Q: The target is a DUF1858 domain-containing protein from Desulfurobacteriaceae: MKKLTLQMTLRECLEIFPQLEKELYSLIEECIYCEGFKEEPLEKVFKAHRLNPEKSLKKLLKALERKDV

The starting design is an 85-residue minibinder: SNEEVERVLEAIFEAVERELGEEEARRAREEFYETYRLHAKQIVELLKKGDSEEVRRRIRRHLRIASRNMSPEAAERLVEKLMRQ

Where do they meet?

A: The binder's second helix lies against the target's Gly36, Phe37 and Ala48, while its third runs from the target's acidic Glu29 and Glu30 to His49 and Arg50. All structures and binding outcomes here are predicted, not measured.

Q: Taking the start as the working design, how does R68Q compare?

A: It is predicted to bind more tightly, and is kept. The binder's loop residue Arg68 sits near the target's Arg50. Glutamine preserves the packing and adds a hydrogen bond, probably also relieving repulsion between the positive charges.

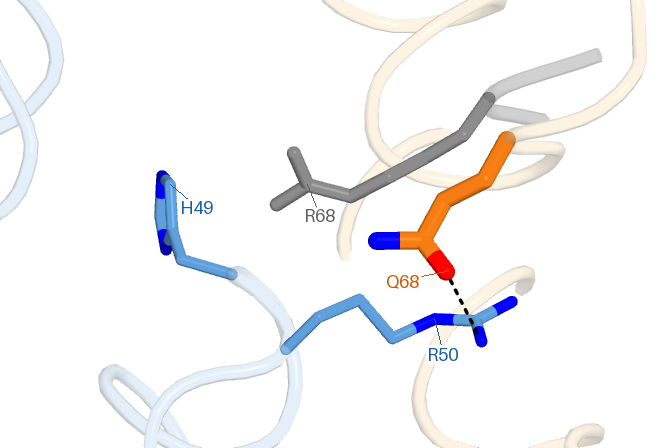
R68Q beside target His49 and Arg50, with the old side chain gray, the new one orange and target residues blue. Here and below, any dashes link polar atoms that lie close in one sampled model; the text follows the consensus of the predictions, so the two can differ.

Q: True or false: H39V with R61H binds less tightly than the working design.

A: True, far less tightly in the prediction. Binder His39 touches the target's Phe37 and hydrogen-bonds to its Ala48 backbone, while Arg61 pairs with target Glu29 and Glu30. The shorter replacements may not reach, but the mutant has no reliable placement to confirm that.

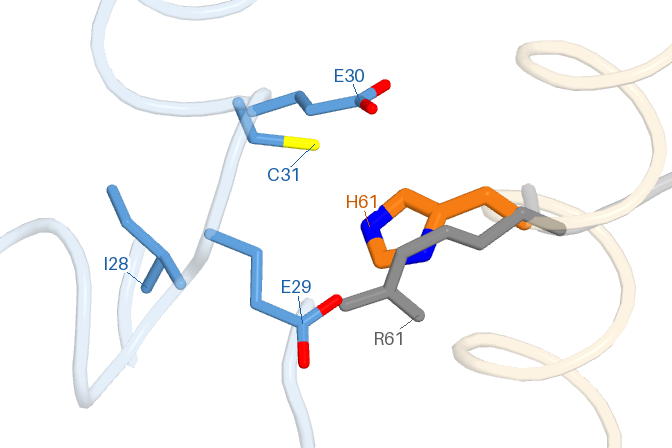
R61H near target Glu29 and Glu30.

Q: Would swapping in L38Y be an upgrade?

A: No, a large predicted downgrade. Leu38, on the binder's second helix, nestles among target Phe37, Glu40, Lys44 and Ala48. No convincing complex emerges with tyrosine, whose ring may be too bulky.

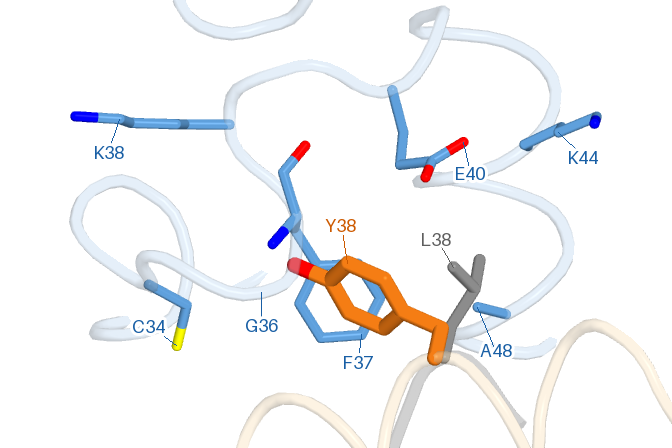
L38Y overlaid on the earlier design's pose, among target Phe37, Glu40, Lys44 and Ala48.

Q: Is F32T with L38K an improvement?

A: No, a severe computed regression, leaving the binding position uncertain. Binder Phe32 rests against target Arg50, and Leu38 against target Phe37 and its neighbours. Losing these hydrophobic side chains plausibly hurts, though their effects cannot be separated.

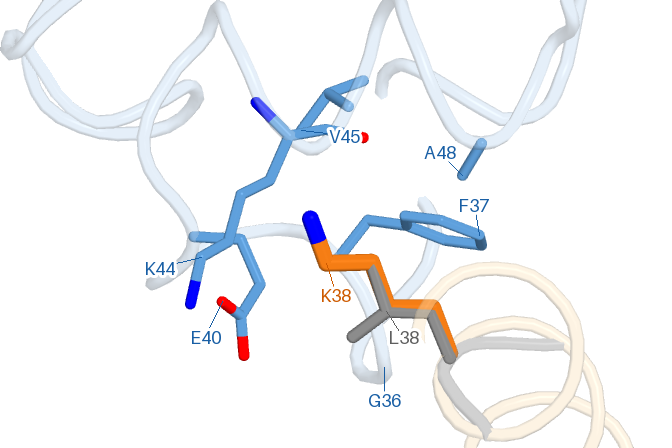
L38K superimposed on the earlier design's pose, near target Phe37, Lys44 and Ala48.

Q: True or false: T35I changes binding very little.

A: False; predicted binding improves, and the substitution stays. On the binder's second helix, Thr35 touches only target Ala48. Isoleucine also reaches the target's Lys47 and Arg50, suggesting that its extra nonpolar surface helps.

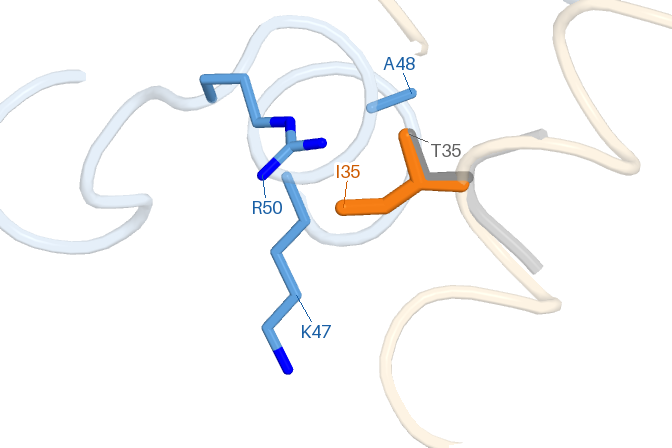
T35I beside target Lys47, Ala48 and Arg50.

Q: Would R61K with I65L beat the working design?

A: Yes, it is expected to, and both third-helix substitutions carry forward. Here Arg61 forms a salt bridge with target Glu29 and merely touches Glu30, whereas lysine bridges both. Leu65 retains isoleucine's contact with target His49 and adds a backbone hydrogen bond to target Arg50. Either change could be responsible.

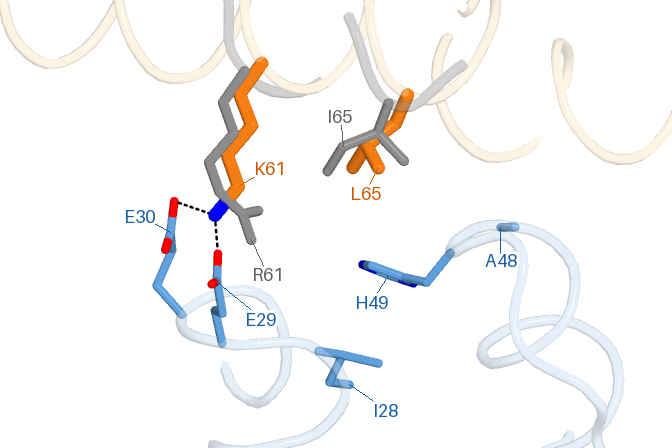
R61K and I65L near target Glu29, Glu30 and His49.

Q: How does Q42S with Q68E bind?

A: Much more weakly, as modelled. Binder Glu68 gains a salt bridge to target Arg50. However, the second helix's Gln42 lies against target Cys34 and Phe37 and hydrogen-bonds to the target backbone at Glu35 and Gly36; serine keeps only the Gly36 bond. Binder His39 also loses its packing against target Ala48.

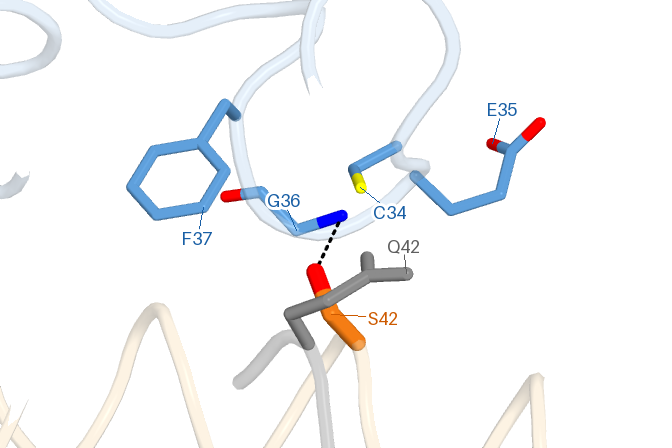
Q42S beside target Cys34, Glu35, Gly36 and Phe37.

Q: True or false: E45R with L65Y binds less tightly.

A: True, by a wide predicted margin. Binder position 45 still touches target Glu35, now with a salt bridge. Tyr65 stays against target His49 but trades the backbone bond to Arg50 for a hydrogen bond to Glu29. Binder Leu38, His39 and Lys41 each lose some packing, although His39 picks up target His49, so the interface may be shifting.

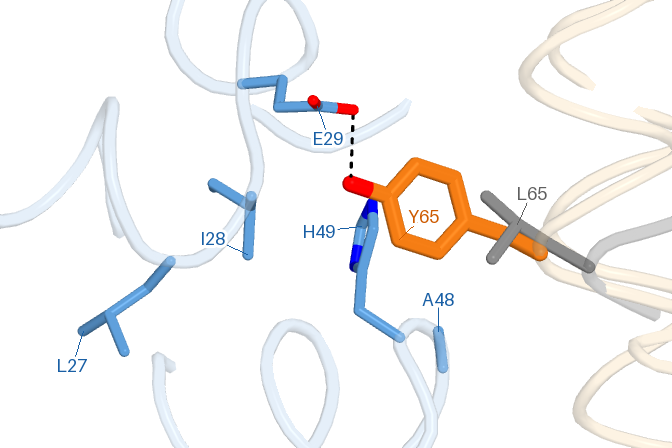
L65Y near target Glu29 and His49.

Q: Would Q42S alone be an upgrade?

A: No, a steep predicted downgrade. Again, of glutamine's contacts, only the bond to target Gly36 survives. Serine seems too short to span this stretch of backbone, which could suffice to explain the earlier result with Q68E.

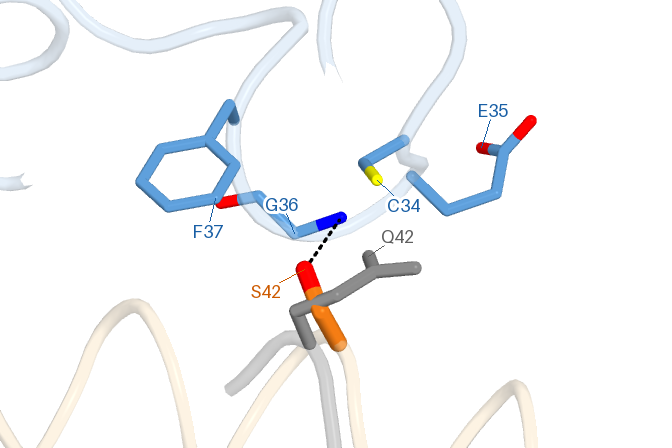
Q42S facing the target from Cys34 to Phe37.

Q: Does H39Y improve binding?

A: No, modelled binding regresses sharply, with no dependable placement. Binder His39 fits against the target's Phe37 and Ala48 and hydrogen-bonds to the latter's backbone. The longer tyrosine probably cannot reproduce that geometry.

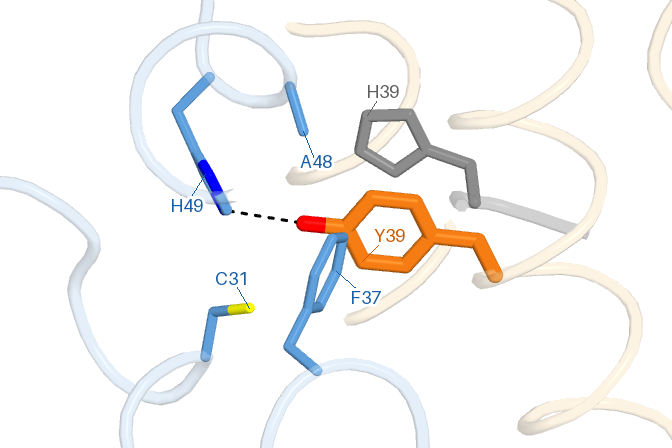
H39Y among target Cys31, Phe37, Ala48 and His49.

Q: True or false: I35T with Q42S makes little difference.

A: False; predicted binding deteriorates. Binder Thr35 keeps target Ala48 but gives up Lys47, Ser42 only grazes the stretch glutamine grips, and Leu65 loses its backbone bond to target Arg50. The contacts do not explain why the drop is smaller than with Q42S alone.

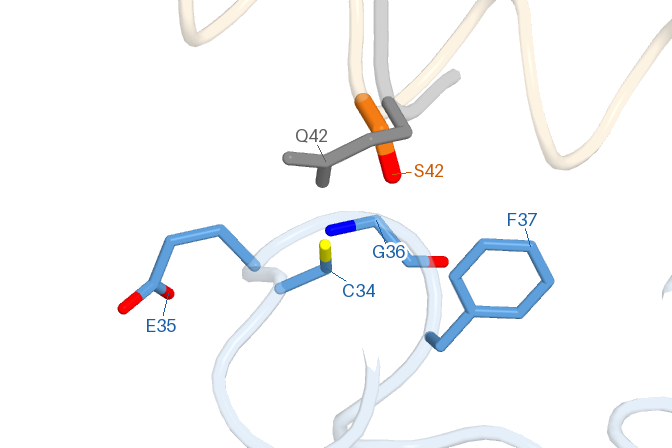
Q42S near target Cys34, Gly36 and Phe37.

Q: Would K61L with A66Q beat the working design?

A: No, it is expected to fall far short. Leucine cannot replace Lys61's salt bridges to target Glu29 and Glu30, and glutamine might crowd the spot where binder Ala66's backbone bonds to target Arg50. Without a trustworthy complex, both explanations are tentative.

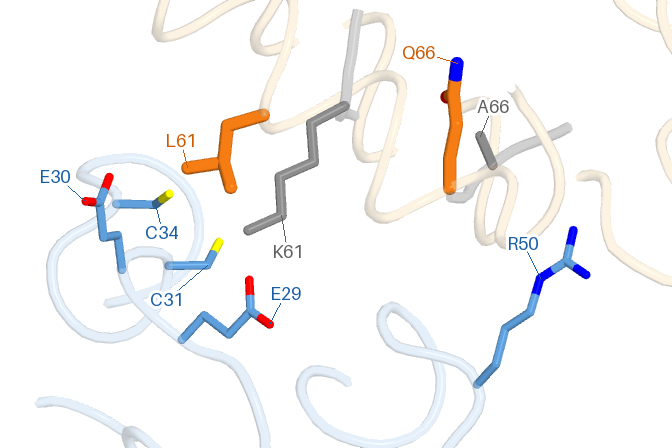
K61L and A66Q with target Glu29, Glu30 and Arg50.

Q: How does L38N with K41H compare?

A: It is predicted to bind far more weakly, with no settled arrangement. Binder Leu38 covers target Phe37, while Lys41 touches target Gly36 and pairs with Glu40. The mutant probably sacrifices both hydrophobic packing and charge pairing.

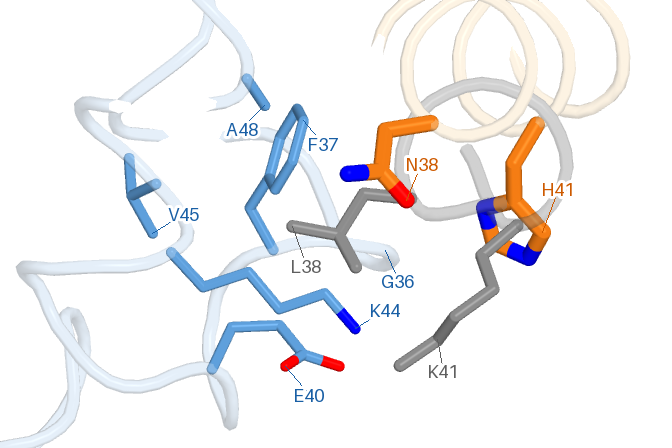
L38N and K41H near target Gly36, Phe37 and Glu40.

Q: True or false: F32D with I35T binds less tightly.

A: False; it is predicted to bind more tightly, and both substitutions are kept. On the binder's second helix, Phe32 by now only brushes target Arg50, whereas aspartate forms a salt bridge with it. Thr35 retains target Ala48 and loses Lys47. The charge pair may outweigh that loss, but F32D is not tested alone.

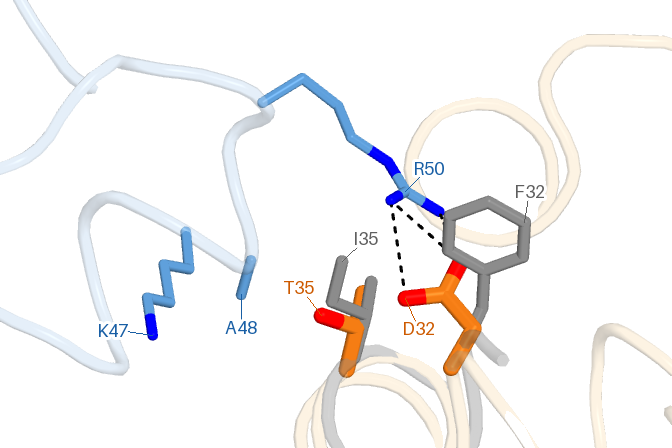
I35T and F32D beside target Lys47, Ala48 and Arg50.

Q: Would K81E be an upgrade?

A: No, more of a wash in the prediction, so Lys81 stays. Neither side chain on the binder's fourth helix makes lasting contact with the target. A salt bridge from binder Glu34 to target Lys44 disappears without evident cost.

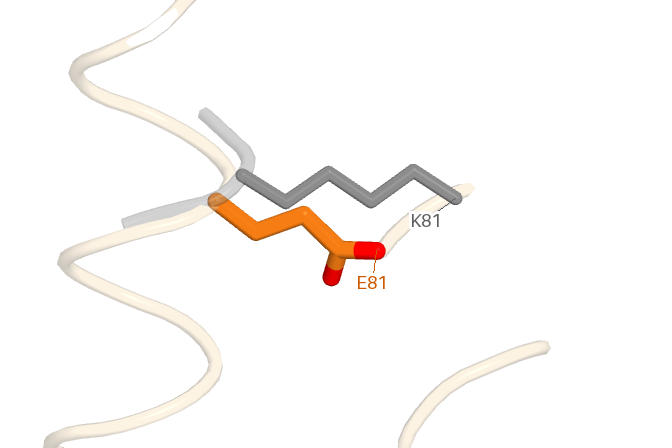
K81E, with no target residue close enough to draw.

Q: Is T35E with R58Q an improvement?

A: No, a predicted regression. Binder Glu35 keeps threonine's contact with target Ala48 and pairs with Arg50, but binder Asp32 loses that partner, suggesting competition. Binder Glu34 and Leu38 also lose contact with target Lys44. On the third helix, Gln58 meets target Glu30 more closely than arginine does and His62 gains target Phe37, apparently without compensating.

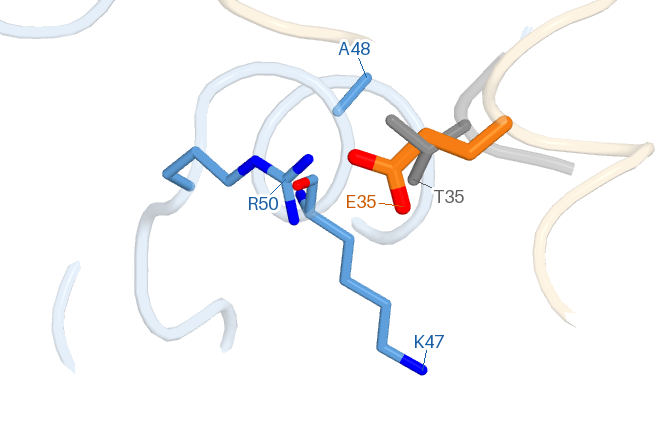
T35E near target Lys47, Ala48 and Arg50.

Q: True or false: L38F changes binding very little.

A: False; computed binding deteriorates greatly. Phenylalanine keeps leucine's partners and adds target Ala48. But binder Lys41 loses its hydrogen bond to target Gly36, Gln42 its packing against target Phe37, and Glu34 its bridge to target Lys44. The ring may push its neighbours out of place.

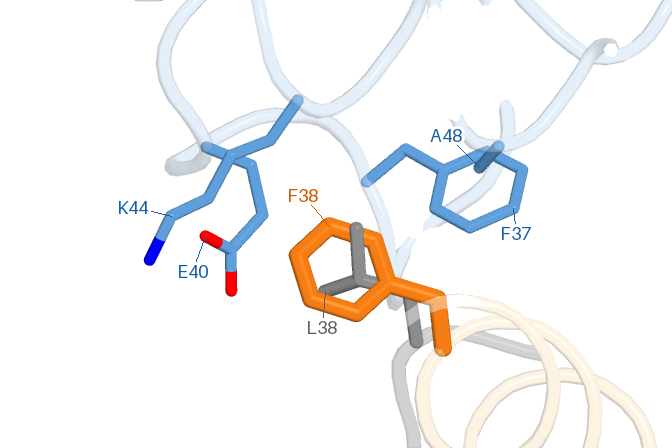
L38F among target Phe37, Glu40, Lys44 and Ala48.

Q: Would H62Q beat the working design?

A: Probably not; it is predicted to fall short. Histidine and glutamine at this third-helix position both just skim target Cys31, Cys34 and Phe37, so the contacts leave the loss unexplained.

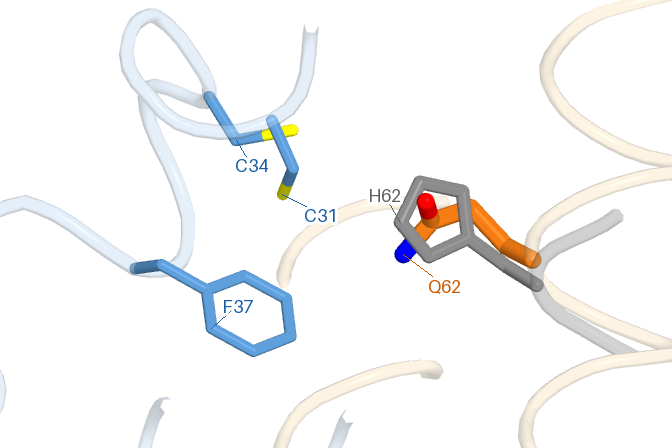
H62Q near target Cys31, Cys34 and Phe37.

Q: Which design is best overall?

A: The one carrying F32D, R61K, I65L and R68Q, with threonine back at position 35. Its interface is confidently modelled, and its predicted binding is far better than the start's: SNEEVERVLEAIFEAVERELGEEEARRAREEDYETYRLHAKQIVELLKKGDSEEVRRRIRKHLRLASQNMSPEAAERLVEKLMRQ

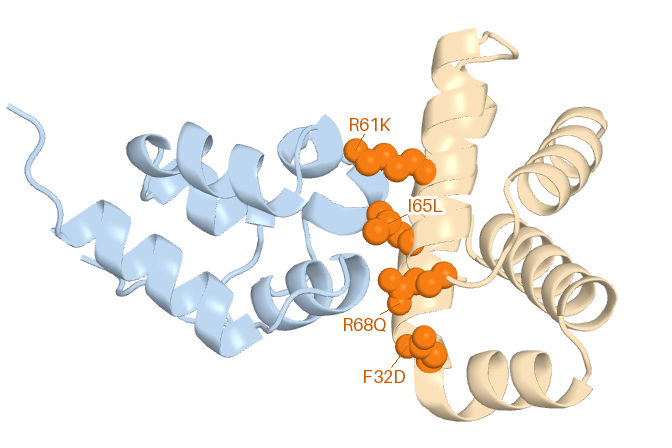
The final complex, with the target pale blue, the binder pale orange and side chains that differ from the start as orange spheres.

Q: What does this target want from a binder?

A: The predictions favor a closely fitted second helix around the target's Phe37: leucine at binder position 38 for compact hydrophobic packing, with histidine at 39 and glutamine at 42 to reach the target backbone. Threonine or isoleucine at 35 covers target Ala48.

Around that core, they favor complementary charges, with binder Lys41 facing target Glu40, and binder Arg57 and Lys61 facing the acidic patch at target Glu29 and Glu30. Near the target's His49 and Arg50, the preferred combination is an acidic Asp32, a neutral Gln68, and backbone hydrogen bonds from Leu65 and Ala66.

They argue against aromatic rings at binder position 38, tyrosine at 39, serine at 42 and arginine at 68. Polar residues at 38, glutamate at 35 and tyrosine at 65 also look unfavorable, though these appear only in double mutants. An added salt bridge is not expected to help when the core's packing and hydrogen bonds are lost along with it.